# Designing a minibinder for a FeoC like transcriptional regulator

The target is the FeoC like transcriptional regulator from Cohaesibacter.

Target sequence: MILSDVNRYLRERGRANTSDIATHFGVAPEAVEGMLQMLEARGRVRALPAETSPCGSSCCNCSISKCSSQMWETMQRH

Starting binder: SNPEENLSLDELADRLEERFDRIMDRKVRKHGKKAKHKLQVAAVRIMKRFDRRFMRLAKTASNKRLARMIDRLIARFDRRLNRILAAA

The two are predicted to dock like this:
């Protein structure tokens, strides 16, 4: 059950971006985004503003469209 | 306000599941079983469409039964997708 697995993954980590979740579960990034949007509609997670994106450590600094990864945060306590 | 439809929520969920299966069978025929990412995206789009329509309605009406049914339906769609991908 990928939807509940994604929710649990975020609850354990606090924050994760879409690409990290997609890589972890071996799922298309577009599918992960859709699942995160369903969790957001339930109040389980929220999308973080782009300003909080940790883009300075390893992957991004290139074209934002190629390395765009939306950060998500859990709204639930562990 | 549908007196001719005495469908339970379980019967509605069964009808929606059958519709999901028909659409996914069409997608498998179009893209092939090995197009894993395309099938995942297609399935999640269907799930999102149903979730948007029914979860918003459940929230507005404070209908916990409908919300639980939608959660169960989405979980069933997710399991069905995994079975389709594993059968390849």
């Amino acid at each position: 059950m990928i939807l509940s697995d994604v929710n649990r993954y975020l609850r354990e980590r606090g924050r994760a971006n879409t690409s990290d979740i997609a890589t972890h579960f071996g799922v298309a990034p577009e599918a992960v985004e859709g699942m995160l949007q369903m969790l957001e509609a339930r109040g389980r997670v929220r999308a973080l503003p782009a300003e909080t994106s940790p883009c300075g450590s390893s992957c991004c600094n290139c074209s934002i469209s190629k390395c765009s990864s939306q950060m998500w945060e859990t709204m639930q306590r562990h | 306000s549908n007196p001719e439809e005495n469908l339970s929520l379980d019967e509605l969920a069964d009808r929606l599941e059958e519709r999901f299966d028909r659409i996914m069978d069409r997608k498998v025929r179009k893209h092939g079983k090995k197009a894993k990412h395309k099938l995942q995206v297609a399935a999640v789009r269907i799930m999102k469409r149903f979730d948007r329509r029914f979860m918003r309605l459940a929230k507005t009406a404070s209908n916990k039964r409908l919300a639980r049914m939608i959660d169960r339906l989405i979980a069933r769609f997710d399991r069905r997708l995994n079975r389709i991908l594993a059968a390849a």

All structures and binding changes here come from a computer's assessment of predicted interfaces, not from measurement.

## Helix 2 and the target's Met38 and Ala28

What happens when the binder takes N2P, H37N and D51Q together? Its Asn2 has no lasting target contact, His37 rests on the target's Ala28, and Asp51 touches the target's Met38 and forms a salt bridge with Arg42.

The modelled interaction gets stronger, and this becomes the running best. Gln51 trades the salt bridge for a hydrogen bond to Met38's backbone, while the binder's Asp71 gains a bridge to the target's Arg44. These may contribute, though no substitution is isolated.

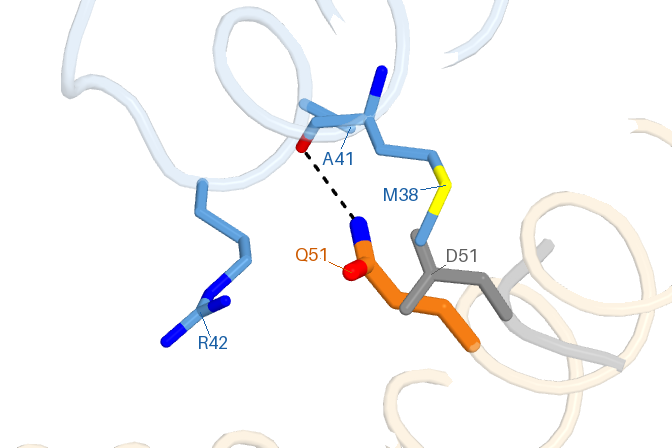
D51Q beside the target's Met38, Ala41 and Arg42, with the old side chain gray, the new one orange and target residues blue. The close-ups each come from a single predicted structure, whose polar contacts are dashed; the text counts only contacts that most of the models share.

What about V41A, M47E and D78G, where Val41 meets the target's Glu30 and Ala31, Met47 its Met38, and Asp78 its Met1 and Ile2 backbone?

The predicted effect is strongly negative, with no reliable placement for the binder. Stripping nonpolar contacts and a hydrogen bond at once may be too much.

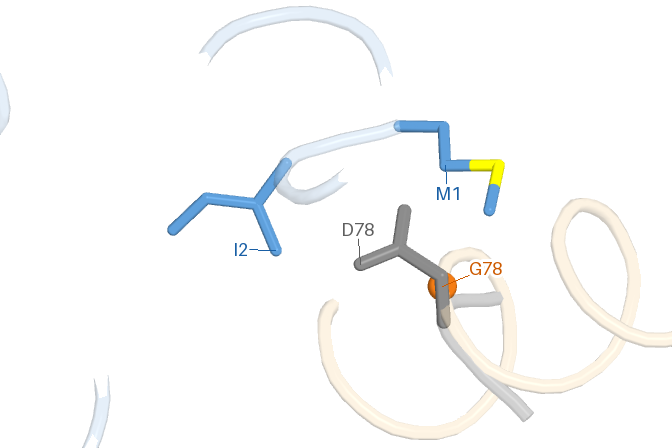
D78G, overlaid on the earlier pose, near the target's Met1 and Ile2.

Does N37D matter, given that Asn37 lies against the target's Ala28?

The modelled interaction is essentially unchanged, so Asn37 stays. Aspartate loses the contact, suggesting it contributes little here.

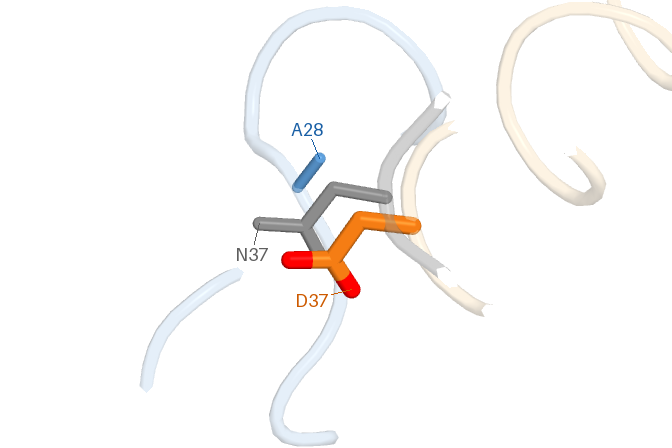
N37D beside the target's Ala28.

## Around the target's Arg42

How do Q51N and A67K fare? Gln51 bonds to the target's Met38 backbone and touches Arg42, which the binder's Ala67 only grazes.

The pair is expected to hurt badly, and no dependable pose emerges. Asparagine may be too short for the bond, or lysine may repel Arg42.

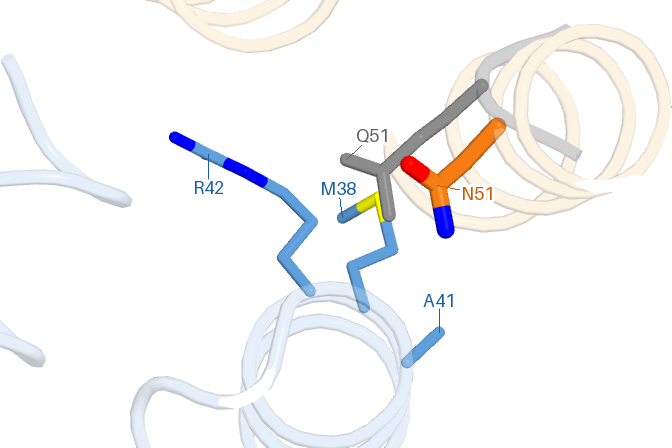
Q51N near the target's Met38, Ala41 and Arg42.

What follows from Q40E, Q51R and D78G? Gln40 brushes the target's Val27, Ala28 and Ala31, while Gln51 and Asp78 bond to its backbone at Met38 and Ile2.

The modelled interaction gets much weaker, and the binder's position is uncertain. Arginine near the target's Arg42 and the loss of Asp78 are both plausible causes.

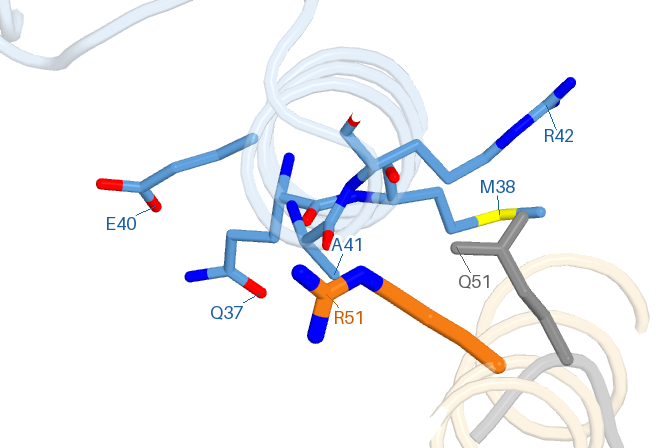
Q51R, overlaid on the earlier pose, near the target's Gln37, Met38 and Arg42.

And Q51L with I70E, when both original residues lean on the target's Arg42 and Gln51 also bonds to Met38?

The predicted effect is heavily negative. Leu51 still touches Met38, but its side chain cannot hydrogen-bond. Glu70 gains a salt bridge to Arg42, which apparently does not make up for what is lost.

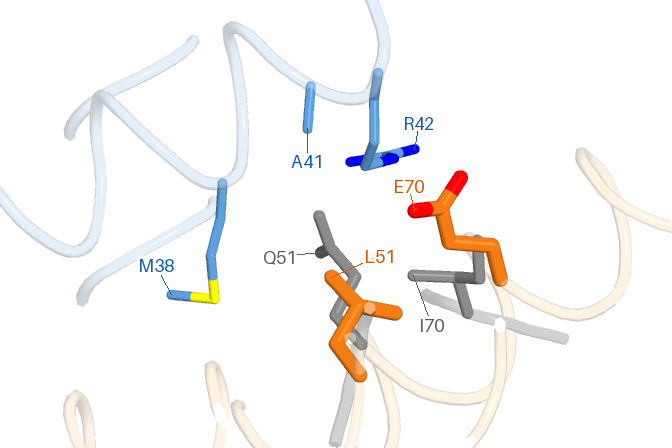
Q51L and I70E with the target's Met38, Ala41 and Arg42.

What do D71G and A75V do, where Asp71 pairs with the target's Arg42 and Arg44, and Ala75 has no persistent contact?

They are expected to hurt greatly, leaving no trustworthy pose. Glycine removes the salt bridges and may loosen helix 3, although valine could share the blame.

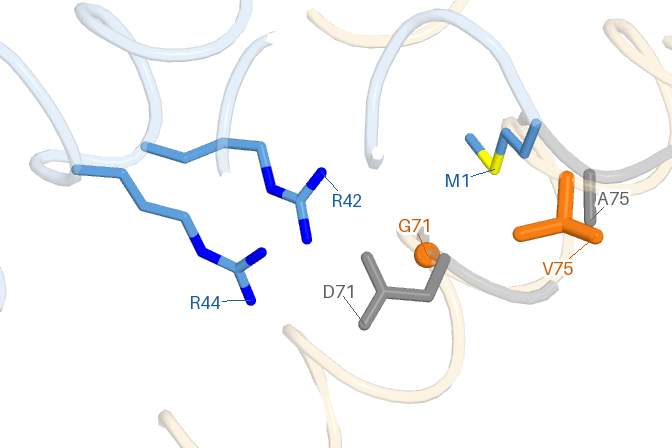
D71G and A75V, overlaid on the earlier pose, with the target's Met1, Arg42 and Arg44.

## Helices 1 and 2

How does E17I fare, at a helix 1 glutamate that does not engage the target?

The modelled interaction gets stronger, and Ile17 joins the running best. It does not engage the target either, so contacts leave the gain unexplained.

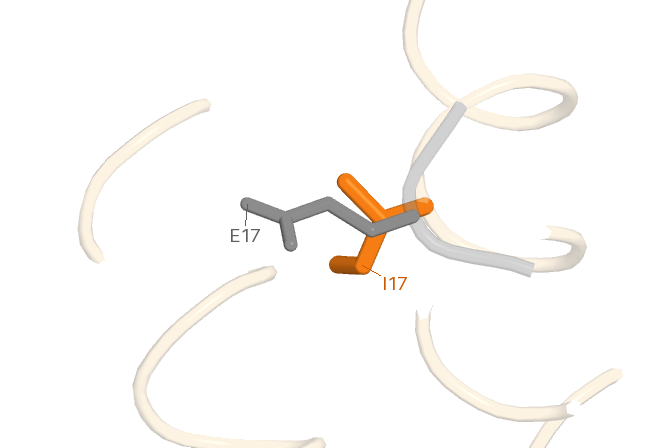
E17I, with no target residue close enough to draw.

What does M47E do alone, replacing a methionine that sits against the target's Met38?

The predicted effect is large and negative. Glu47 still reaches Met38, but the binder's Asp78 loses its hold on the target's Met1 and Ile2. A charge probably suits this greasy patch poorly.

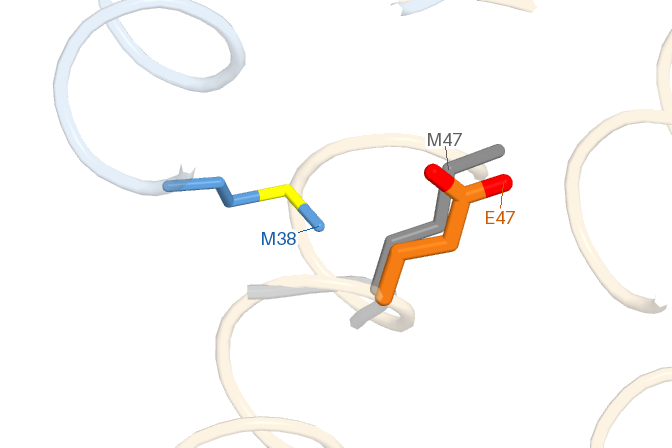
M47E against the target's Met38.

What about D25A and Q40L? Asp25 makes no regular target contact, and Gln40 only skims the target's Val27, Ala28 and Ala31.

This step is expected to help, and both substitutions are kept. Leu40 settles against Val27, the binder's Asn37 bonds to Ala28's backbone, and its Phe77 reaches the target's Met38. A better nonpolar fit is a likely reason, though Ala25 may contribute.

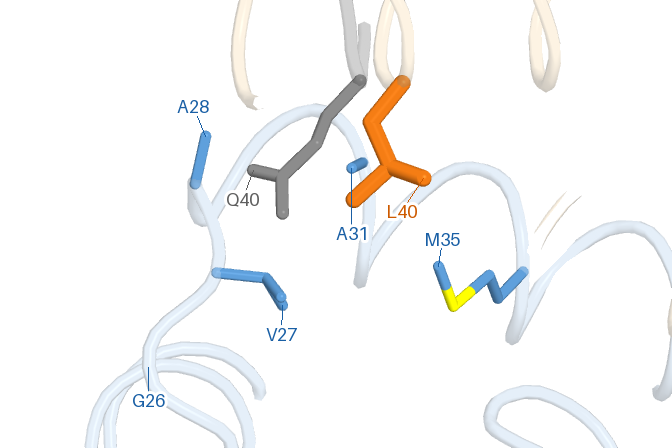
Q40L among the target's Gly26, Val27, Ala28, Ala31 and Met35.

## Helix 3 and the target's N-terminus

What comes of A67I, D78F and L81N? Ala67 grazes the target's Arg42 and Leu81 touches its Ile2. Asp78 now bonds to the backbone of Ile2, Leu3 and Ser4, and to Ser4's side chain.

The modelled interaction gets far weaker. Phe78 touches the target's Ile2, Leu3 and Met35 but cannot supply those bonds, and Asn81 lets go of Ile2. Backbone NH groups at the start of a helix favor an acceptor such as aspartate, which may explain part of the drop.

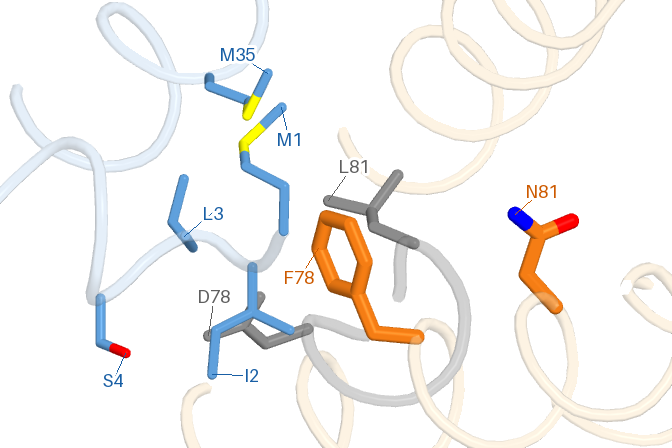
D78F and L81N near the target's Met1 through Ser4 and Met35.

How about A25E, I74T and D78E? Ala25 is clear of the target, Ile74 lies on its Arg42, and Asp78 holds its N-terminus.

The predicted effect is sharply negative. Glu78 bonds to the target's Met1 and Leu3 backbone but misses Ile2 and Ser4, while Thr74 touches Leu3 instead of Arg42. Length may matter as well as charge at position 78, though this step cannot separate the causes.

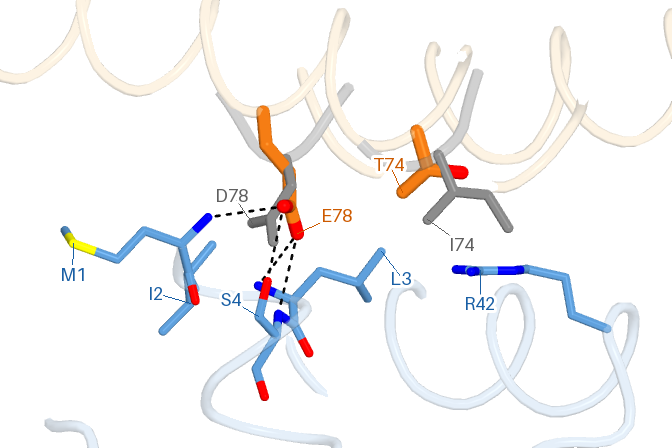
D78E and I74T with the target's Met1 through Ser4 and Arg42.

## The interface rim and outlying positions

Do K36A and K38L matter, when Lys36 bonds to the target's Gly26 backbone and Lys38 has no stable contact?

The predicted effect is about neutral, and neither is kept. The Gly26 bond disappears, so it seems dispensable.

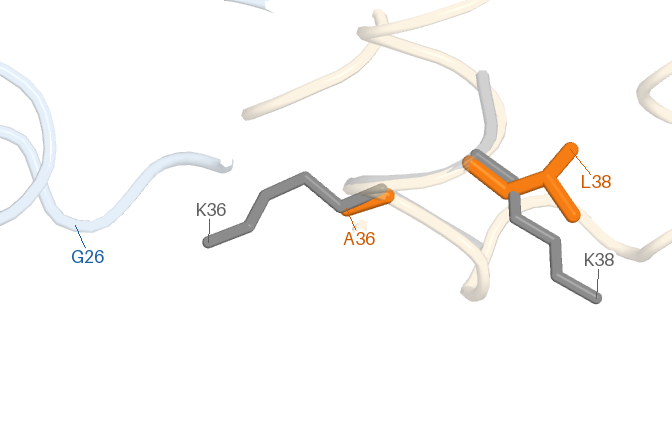
K36A and K38L with the target's Gly26.

What of N63S, at a helix 3 asparagine away from the target?

The modelled interaction holds level, and Asn63 remains. Serine makes no contact either, probably leaving the interface undisturbed.

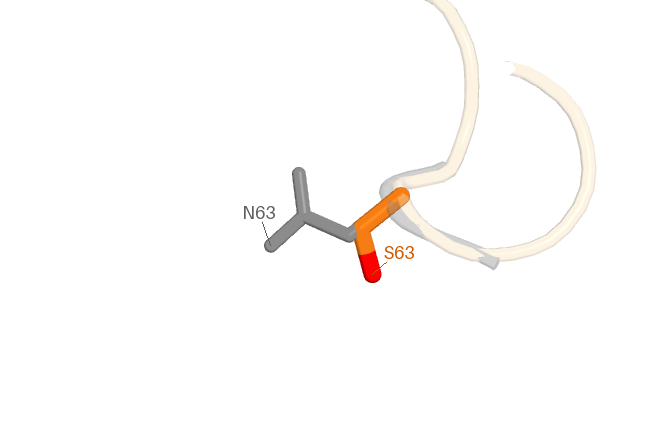
N63S, with no target residue near enough to show.

What happens with M47L, F77M and L81Y, where Met47 and Phe77 meet the target's Met38, and Leu81 its Ile2?

They are expected to hurt considerably. Leu47 retains its contact, but Met77 loses Met38 and Tyr81 merely brushes the target's Met1. A new salt bridge from the binder's Arg45 to the target's Glu30 does not compensate. Shape probably matters here, beyond being hydrophobic.

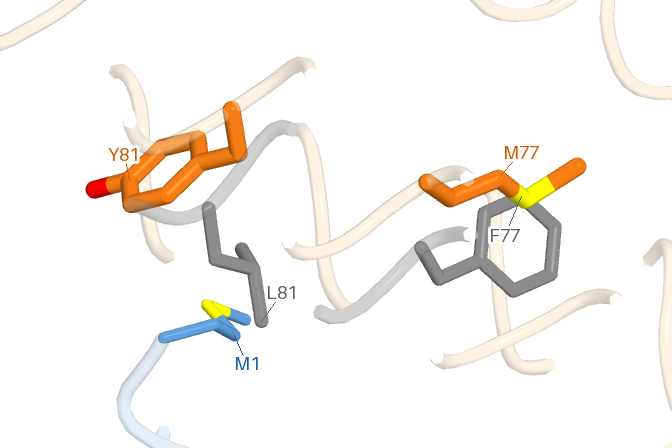
L81Y and F77M near the target's Met1, with the old binder overlaid on the new pose.

What do I17E, L40Q and L57R do? Of the original residues, only Leu40 contacts the target, at Val27.

The modelled interaction gets much weaker. Gln40 only skims that region, and the binder's Asn37 loses its bond to the target's Ala28. Undoing two earlier substitutions may account for this, but Arg57 could also disturb the binder's fold.

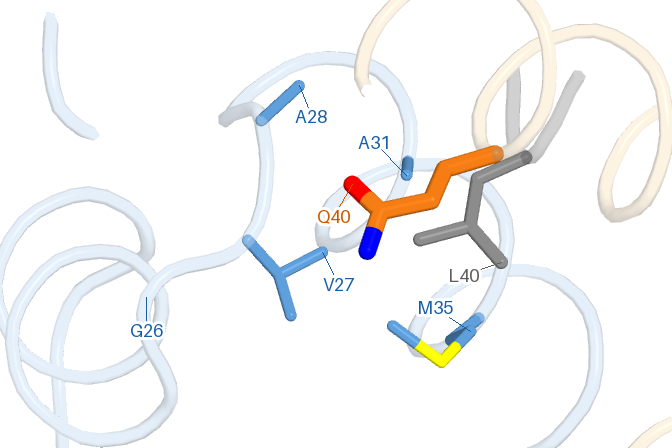
L40Q among the target's Gly26, Val27, Ala28, Ala31 and Met35.

## What this target wants

The overall best carries N2P, E17I, D25A, H37N, Q40L and D51Q. Its modelled interaction is far stronger than the starting design's, and its interface is confidently predicted.

Final binder: SPPEENLSLDELADRLIERFDRIMARKVRKHGKKAKNKLLVAAVRIMKRFQRRFMRLAKTASNKRLARMIDRLIARFDRRLNRILAAA

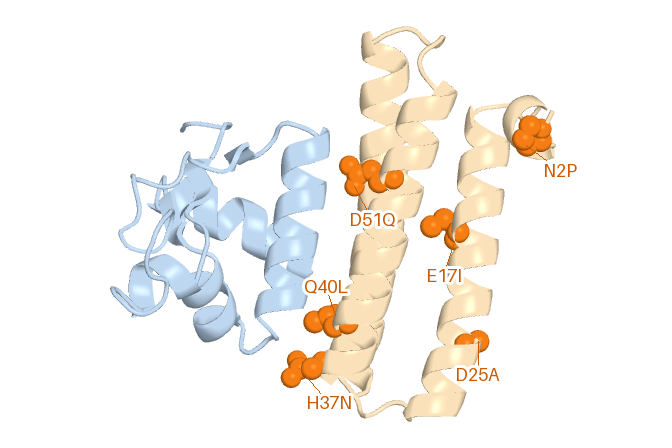
The final complex, with the target pale blue, the binder pale orange and the changed side chains as orange spheres.

The predictions favor a nonpolar center: binder Met47 and Phe77 against the target's Met38, Val41 against Ala31, Val44 against Gly34 and Met35, and Leu40 against Val27. Binder Ile70 and Ile74 flank the target's Arg42, and Leu81 covers its Ile2.

They also favor well-placed polar anchors: binder Asp78 at the target's N-terminal backbone, Asp71 opposite Arg42 and Arg44, and Gln51 bonding to Met38's backbone. Binder positions 36, 37, 38 and 63 tolerate some change.

Avoid glutamate at binder position 47, the one loss traced to a single substitution. Evidence from combined substitutions also argues against replacing Asp78, Asp71 or Gln51, putting positive charge near the target's Arg42, or giving up close nonpolar fit for an extra salt bridge.